Student: One residue catches my eye here: a phenylalanine on a helix of the target, exposed where a binder can reach it. The target is the polyhydroxyalkanoic acid system protein from Betaproteobacteria, and the binder is a nanobody.
Target sequence: MFRNLRRTRCKPGGTVSHISIKRPHHTTQTEARKVADKVAAKLGKDYDLRSEWEGEVLSFTRSGVNGTLTVTAKELQIDIKLGLLMAAFKGPIQGAIENNLEQLIKPAVATKKPAAKARK
Starting nanobody: QVQLQESGGGLVQAGGSLRLSCAASERLFSYAVWGWFRQGPGKEREFAAAIVWSSGSTYYADSVKGRFTISRDNDKNTVYLQMNSLKPDDTAVYYCAAEEYDGADIYNVENARLYWGQGTQVTVSS

The two are predicted to dock like this:
Amino acid sequence: MFRNLRRTRCKPGGTVSHISIKRPHHTTQTEARKVADKVAAKLGKDYDLRSEWEGEVLSFTRSGVNGTLTVTAKELQIDIKLGLLMAAFKGPIQGAIENNLEQLIKPAVATKKPAAKARK
Amino acid sequence: QVQLQESGGGLVQAGGSLRLSCAASERLFSYAVWGWFRQGPGKEREFAAAIVWSSGSTYYADSVKGRFTISRDNDKNTVYLQMNSLKPDDTAVYYCAAEEYDGADIYNVENARLYWGQGTQVTVSS
Repeated sequence: MFRNLRRTRCKPGGTVSHISIKRPHHTTQTEARKVADKVAAKLGKDYDLRSEWEGEVLSFTRSGVNGTLTVTAKELQIDIKLGLLMAAFKGPIQGAIENNLEQLIKPAVATKKPAAKARK
Repeated sequence: QVQLQESGGGLVQAGGSLRLSCAASERLFSYAVWGWFRQGPGKEREFAAAIVWSSGSTYYADSVKGRFTISRDNDKNTVYLQMNSLKPDDTAVYYCAAEEYDGADIYNVENARLYWGQGTQVTVSS
């Protein structure tokens, strides 16, 4: 909806977009927290999001963006709210999060075996 | 209070280029997000491009990616939209927008100040 410069700000709900991702993890909470830190680092680098831990919750903030990543024993849950113009980055932000979660949770190669190498 | 003024629209043949400008009447906070939206005949308004002023990060709609470039001039309170390889489907009114947040309440996206320009017509003839 277009707005004149003389009008007040948009009403709630018309200008807020959401990213909601829930991903089970089959690792320790400590390893899941490391994954969360890598997601935060990527978002900080690409979107200037400041992040801060408080307990199991990692908060993300900047102008027009407010979100959290919660780490529990069983899952990672990410919820991000975006203002009207930052909604333009919804797809790229969601894709970056999902890509980093897959790469860090699902190793590219099978597990190592002690005898997997050719040894005499 | 803050006013956005677009310029640079007009009539151009397919394959041509135009550069749109959007100047703010006063400086916005560096964390403001600026962008361009467009509305074609009989269509809903759609996002075209955005730039985060502080970081310079940009994003484009798939329909314009590779052809349009958004940029900023810090010294002039101005963003630009360079539009190349224009197609008839790019015909629209192009609106500049900026979203600015209270520094003490940047976590509340619902309280953002949203500024719109009045729009500039771009017409691409085949």
What does the nanobody do with that phenylalanine?

Tutor: That is the target's F89. In the starting model, the binder's Y59, in CDR2, lies against it and its neighbors A88 and P92. Further along, V33 in CDR1 meets the target's L85 and M86, and L114 in CDR3 covers L84. E99, also in CDR3, hydrogen-bonds through its side chain to the backbone of L84 and L85. Everything we discuss, structures and binding effects alike, is computed and not measured. Residues are counted straight along each chain, not by an antibody scheme.

Student: The first round pairs G35A+L114E. What is at stake?

Tutor: G35, in CDR1, only grazes the target's L85, while L114 packs against L84. The pair is predicted to impair binding, so the starting design remains the parent. The model no longer settles on a confident placement for either new residue. A likely reason is that E114 puts a charge where a greasy side chain had met a leucine, though G35A isn't tested separately.

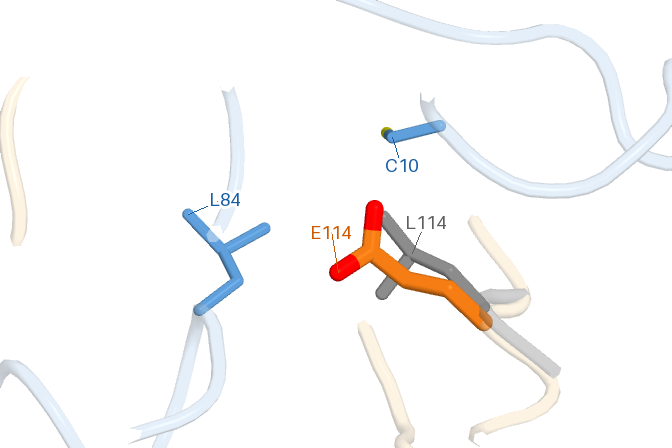
L114E close up, with the old side chain gray, the new one orange and the target's C10 and L84 blue, the variant laid onto the earlier pose. Only one of the repeated predictions is pictured each time, with dashes for its possible hydrogen bonds; only those that persist from model to model count as bonds in the text.

Student: Next is V33S+V52L. V33 sits on the target's L85 and M86, and V52, in CDR2, on R62. What happens?

Tutor: This pair is predicted to bind better, and it becomes the parent. S33 now touches L85 only lightly, while L52 still covers R62. The whole pose shifts: A50 reaches L85, W53 reaches S63, and Y101 hydrogen-bonds to the backbone of G64 but no longer packs on it. E99 loses its bond to the backbone of L85. With gains and losses mixed, the contacts don't fully explain the result or say which mutation matters more.

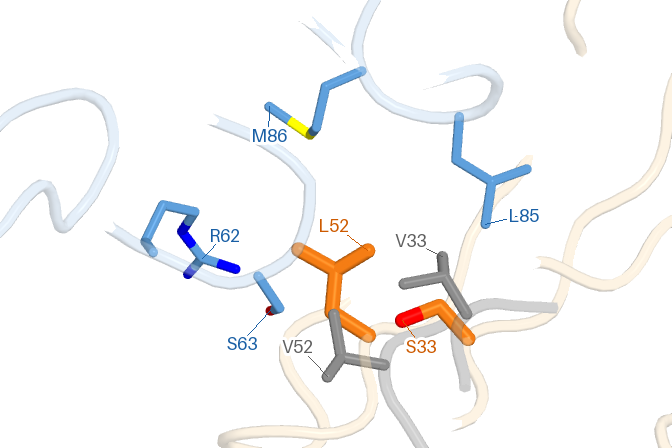
V33S and V52L near the target's R62, S63, L85 and M86, with the old binder laid onto the new pose.

Student: Now W34F+A50P. What do the old residues touch?

Tutor: W34, in CDR1, brushes the target's L85, and A50, in CDR2, packs on it. The round is computed to be unfavorable, and the parent stays. F34 still brushes L85, but P50 holds no steady contact. L52 also lets go of R62, and W53 of S63, though Y101 regains G64. The lost packing probably contributes, but the two mutations can't be separated.

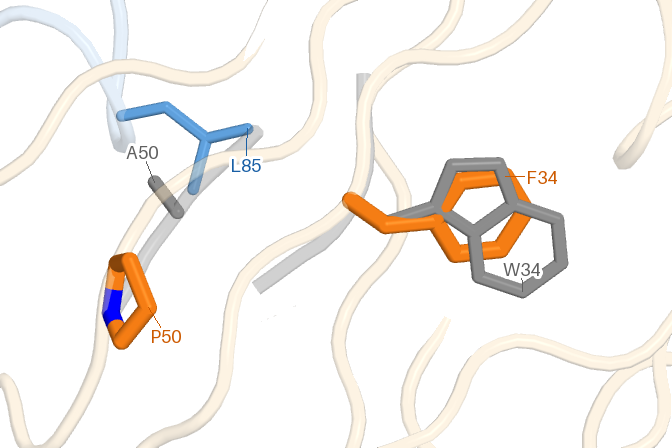
W34F and A50P beside the target's L85, with the old binder laid onto the new pose.

Student: Then three together: Y31K+Y59Q+R113F. Y59 is the residue on F89, isn't it?

Tutor: Yes. In the current parent it packs on the target's M86 and F89 and hydrogen-bonds to R62. Y31, in CDR1, has no steady contact, and R113, in CDR3, comes only loosely near R9. Together, the three are predicted to improve binding, and all are carried forward. Q59 lies along A88, F89 and P92, and the backbone of K31 hydrogen-bonds to R62. F113 has no steady partner. The pose moves again, bringing S33 onto L85, A50 onto F89 and L52 onto Y47, while F47 leaves F89. One plausible help is that R113F removes a positive charge near the target's positive R9, but no single mutation earns the credit.

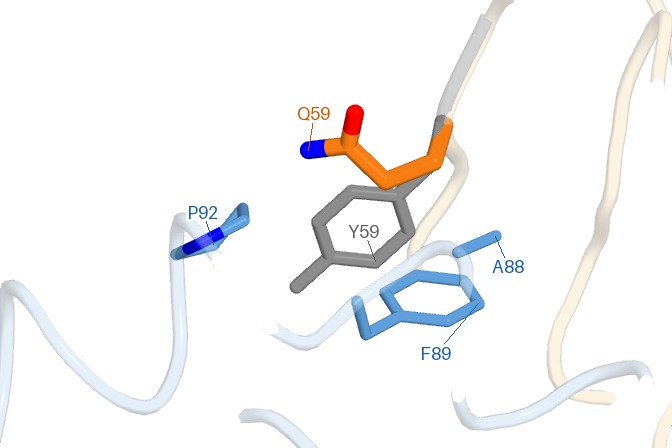
Y59Q beside the target's A88, F89 and P92, with the old binder laid onto the new pose.

Student: What about F29S+W34L, both in CDR1?

Tutor: F29 touches nothing steadily, and W34 only skims the target's L85. A predicted gain follows, and the pair joins the parent. The direct contacts hardly change: S29 still has none, and L34 still skims L85. The differences appear elsewhere. A32 forms a backbone hydrogen bond to R62, and E99 bonds to the backbone of L84 and packs on L85. Perhaps the smaller leucine lets neighboring parts settle, but that is a guess.

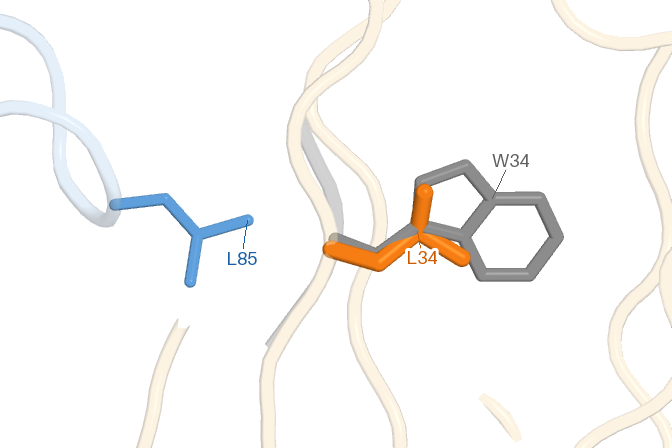
W34L beside the target's L85.

Student: Position 34 changes again in L34K+L52T. What does L52 do at this point?

Tutor: It packs on the target's Y47, M86 and F89, while L34 just grazes L85. This round is predicted to bind worse, so both leucines stay. T52 keeps M86 and F89 but drops Y47, and K34 still only grazes L85. Nearby, S54, S55 and S57 pick up contacts with D48, D46 and Y47, yet K31 and A32 lose backbone hydrogen bonds to S63 and R62. Threonine is smaller and more polar than leucine, which may suit this greasy patch less well, although L34K may share the blame.

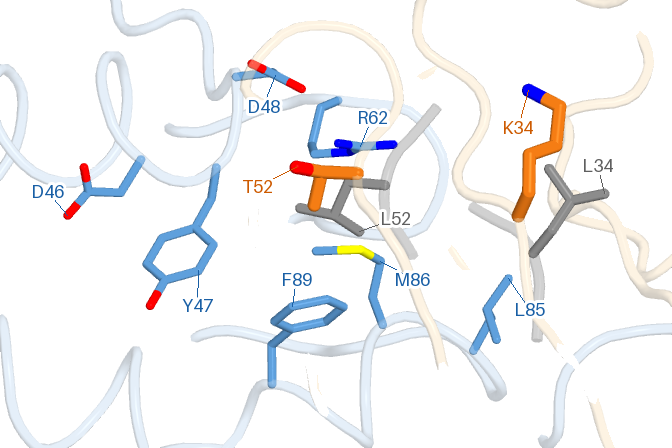
L34K and L52T among the target's D46, Y47, D48, R62, L85, M86 and F89.

Student: E99 seems busy. What does E99L+Y107D do?

Tutor: E99's side chain hydrogen-bonds to the backbone of the target's L84, L85 and M86. The residue also packs on G64, G83 and L85, and its own backbone bonds to S63. Y107, in CDR3 too, packs on R50 and T61 and hydrogen-bonds to R50. The change is predicted to diminish binding, and the parent is kept. L99 packs only on C10 and S63, and D107 merely brushes R50. Contacts from A32 and Y101 to R62 disappear as well. Leucine's side chain can't form hydrogen bonds, which likely costs the grip on that backbone, though Y107D came along with it.

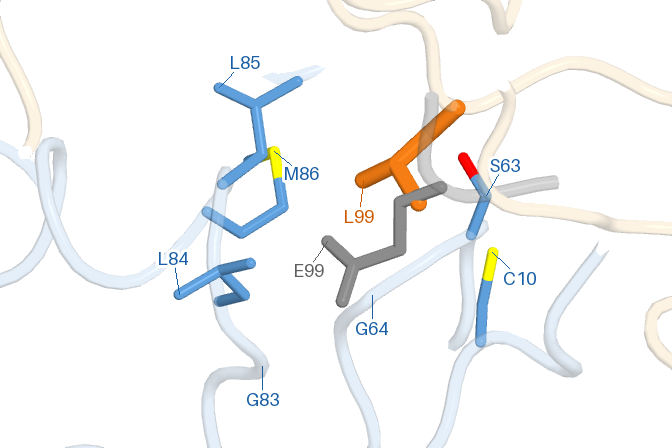
E99L among the target's C10, S63, G64, G83, L84, L85 and M86.

Student: Y107 comes up again, in Y107F+E110P. Does its bond to R50 matter?

Tutor: Y107 has the same contacts as before, with the target's R50 and T61, and E110 passes close to P12. The prediction is essentially level, so the parent is unchanged. F107 loses all steady contact, while the backbone of P110 gains a hydrogen bond to N66. Either Y107's contacts count for little, or the new bond makes up for them.

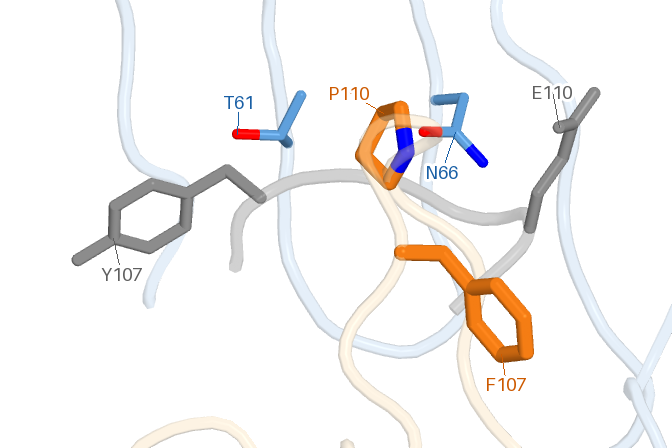
Y107F and E110P near the target's T61 and N66, with the old binder laid onto the new pose.

Student: The next pair is S33R+L114G. What do those two hold?

Tutor: S33 packs on the target's L85, and L114 on L84. Here the predicted loss is large, and the parent stands. The model has no confident placement for R33 or G114. Arginine is big and charged where a small serine had fitted, and glycine has no side chain to cover L84, so either could hurt.

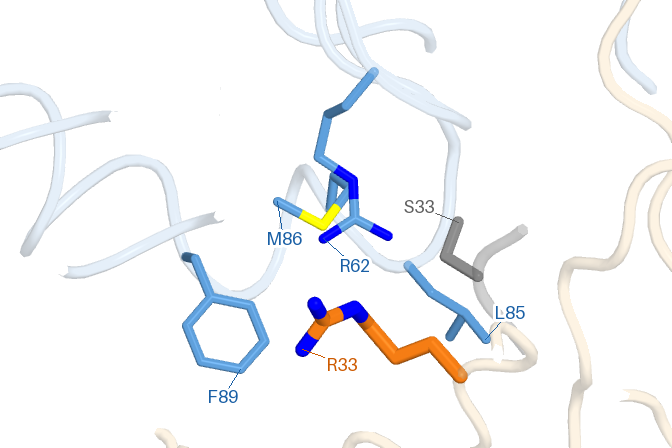
S33R among the target's R62, L85, M86 and F89.

Student: And S57N+A112S?

Tutor: S57, in CDR2, hydrogen-bonds through its side chain to the backbone of the target's D46. A112, in CDR3, shares a backbone-to-backbone hydrogen bond with G13 and packs on S63. The pair is computed to be favorable and is carried forward. N57 keeps the bond to D46. S112 keeps both old contacts and adds a side-chain bond to the backbone of G64, which alanine couldn't make; that may be part of the gain. E100's backbone also picks up S63 as K31's lets it go.

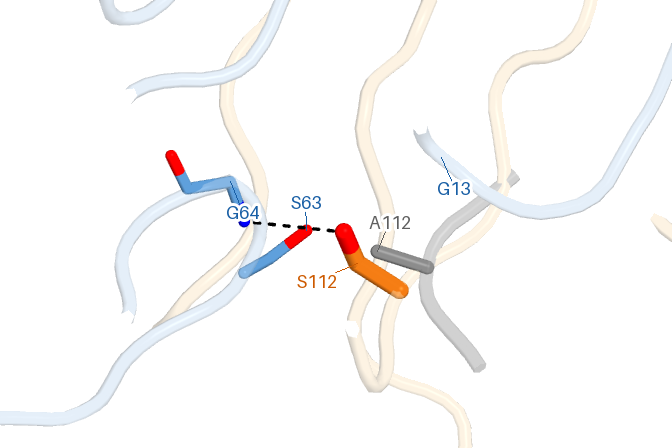
A112S beside the target's G13, S63 and G64.

Student: With those in the parent, what about E100D+L114I?

Tutor: E100's backbone bonds to the target's S63. L114 has a backbone-to-backbone bond with K11 and packs on L84. Binding is predicted to stay about the same, and the parent doesn't change. D100 and I114 keep all of those contacts, though S112 loses its bond to G64. Each swap preserves the character of the side chain, acidic or greasy, which probably explains the small effect.

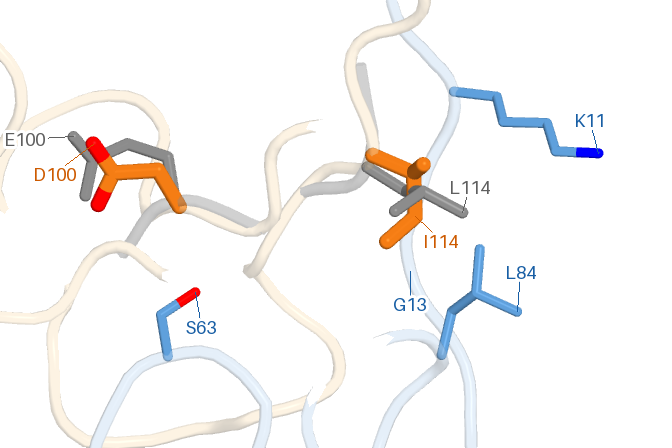
E100D and L114I near the target's K11, G13, S63 and L84.

Student: L114I also appears in A50L+L114I. What is A50 touching now?

Tutor: The target's F89; L114 is still on K11 and L84. This combination is predicted to bind worse and is set aside. Oddly, the contacts grow: L50 covers L85, A88 and F89, I114 adds L85, and Q59 bonds to the backbone of A88. The contacts don't explain the loss. Since L114I made no difference alongside E100D, A50L is the likelier culprit, perhaps through its extra bulk.

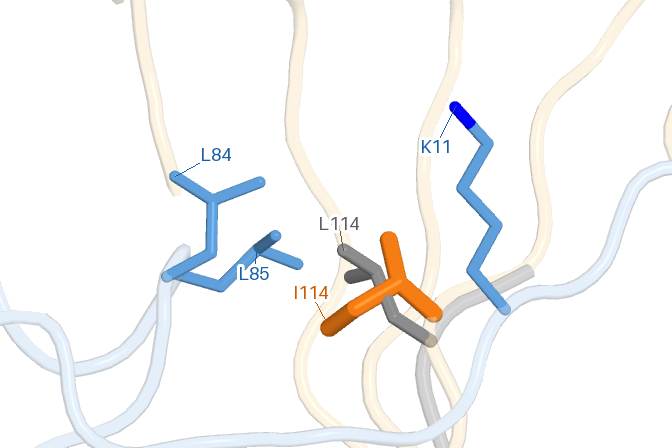
L114I near the target's K11, L84 and L85.

Student: How about N108D+L114I?

Tutor: N108, in CDR3, has no steady contact, and L114 is as before. The computed effect is neutral, and the parent holds. D108 now packs on the target's N66. I114 packs on G13 and L84, and its backbone bond moves from K11 to C10. The extra contact at N66 brings no visible benefit.

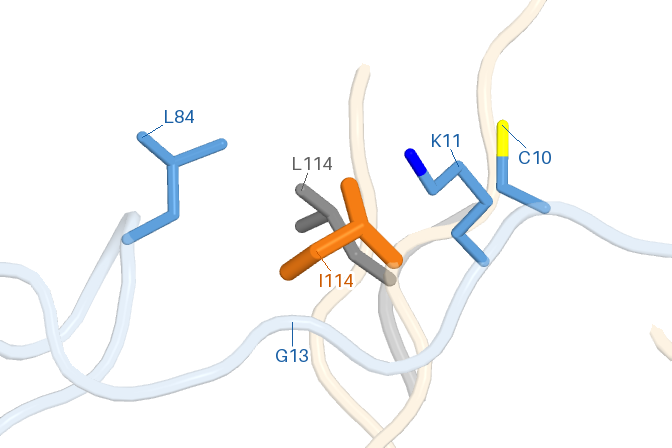
L114I near the target's C10, K11, G13 and L84.

Student: D102G+I106E looks more drastic: a charge removed and another added.

Tutor: It does, but neither D102 nor I106, both in CDR3, steadily touches the target. No real change in binding is predicted, so the parent remains. G102 and E106 are equally free of contact, and S112 gains a hydrogen bond to S63. Side chains this far from the target probably have little to lose.

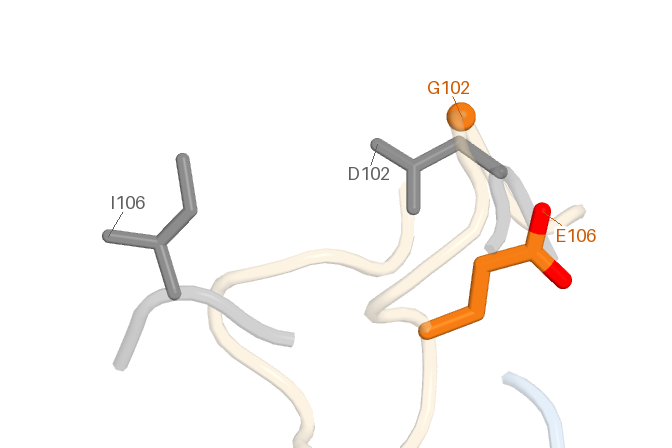
D102G and I106E, with the old binder laid onto the new pose and no target residue close enough to be drawn.

Student: Then E100D+N108D+L114I, all three at once?

Tutor: The old contacts are E100's backbone with the target's S63, and L114 with K11 and L84; N108 has none. The trio is predicted to perform on a par with the parent, which stays. D100 and I114 preserve their contacts, and D108 again packs on N66. That fits the earlier pairs: these are mild swaps.

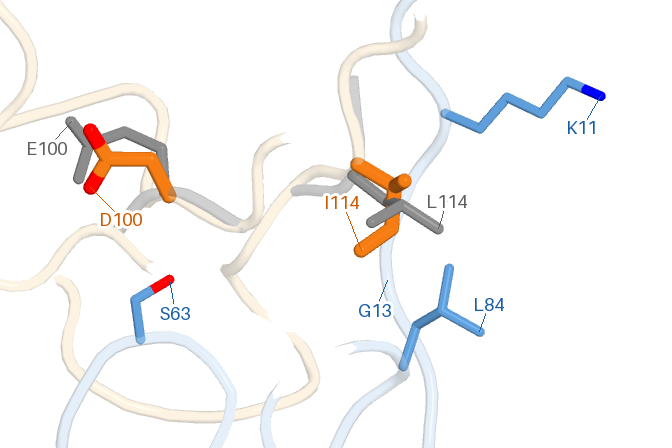
E100D and L114I near the target's K11, G13, S63 and L84.

Student: And E100D+D102G+L114I?

Tutor: The same contacts are in play at 100 and 114, and D102 has none. Once more the prediction barely moves, and the parent is retained. D100 still bonds to S63 through its backbone, I114 keeps K11 and L84, and G102 touches nothing. Similar side chains at the two contact positions probably account for it.

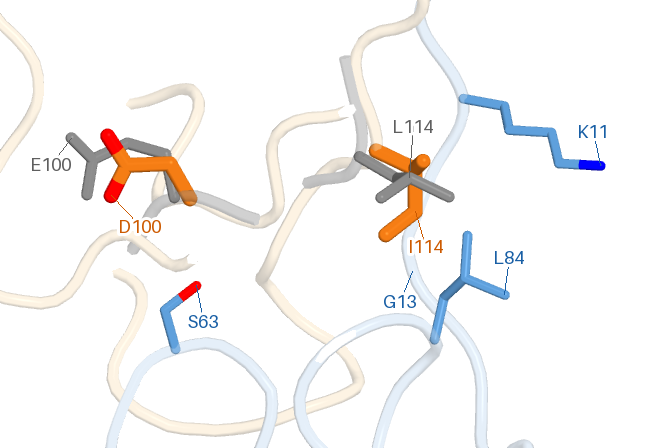
E100D and L114I near the target's K11, G13, S63 and L84.

Student: So which design comes out on top?

Tutor: The parent that took in S57N+A112S, which also carries V33S, V52L, Y31K, Y59Q, R113F, F29S and W34L. Over the starting nanobody, the predicted gain is large.
Best design: QVQLQESGGGLVQAGGSLRLSCAASERLSSKASLGWFRQGPGKEREFAAAILWSSGNTQYADSVKGRFTISRDNDKNTVYLQMNSLKPDDTAVYYCAAEEYDGADIYNVENSFLYWGQGTQVTVSS

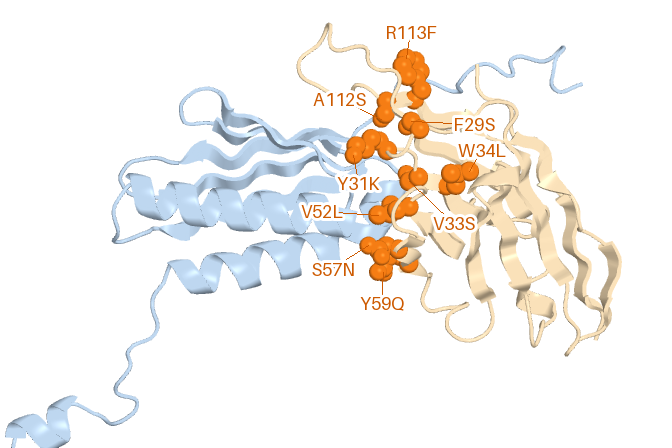
The whole final complex, with the target pale blue, the binder pale orange and the side chains that differ from the start as orange spheres.

Student: What does this target want from a binder, then?

Tutor: The predictions favor a greasy side chain at 114 to cover the target's L84. Leucine and isoleucine look interchangeable there, while the rounds with glutamate or glycine did badly, each with a partner mutation. At 99 they favor glutamate, whose side chain holds the backbone of L84, L85 and M86; leucine fared worse, alongside Y107D.

Around L85 and F89, they favor leucine at 52, small residues at 33 and 50, and glutamine at 59, lying along A88 and F89. Arginine at 33, and proline or leucine at 50, all sat in losing rounds. Position 34 does well with leucine, while lysine and phenylalanine came with losses, again never alone.

Near the target's S63 and G64, serine at 112 is favored for its added hydrogen bond, and asparagine at 57 keeps hold of D46's backbone. Positions 100, 102, 106 and 108 tolerate the changes tried, so they seem poor places to look for large gains. The things to avoid are charge or missing bulk against L84, crowding near L85 and F89, and counting contacts as if more always meant better: A50L adds several and still comes with a predicted loss.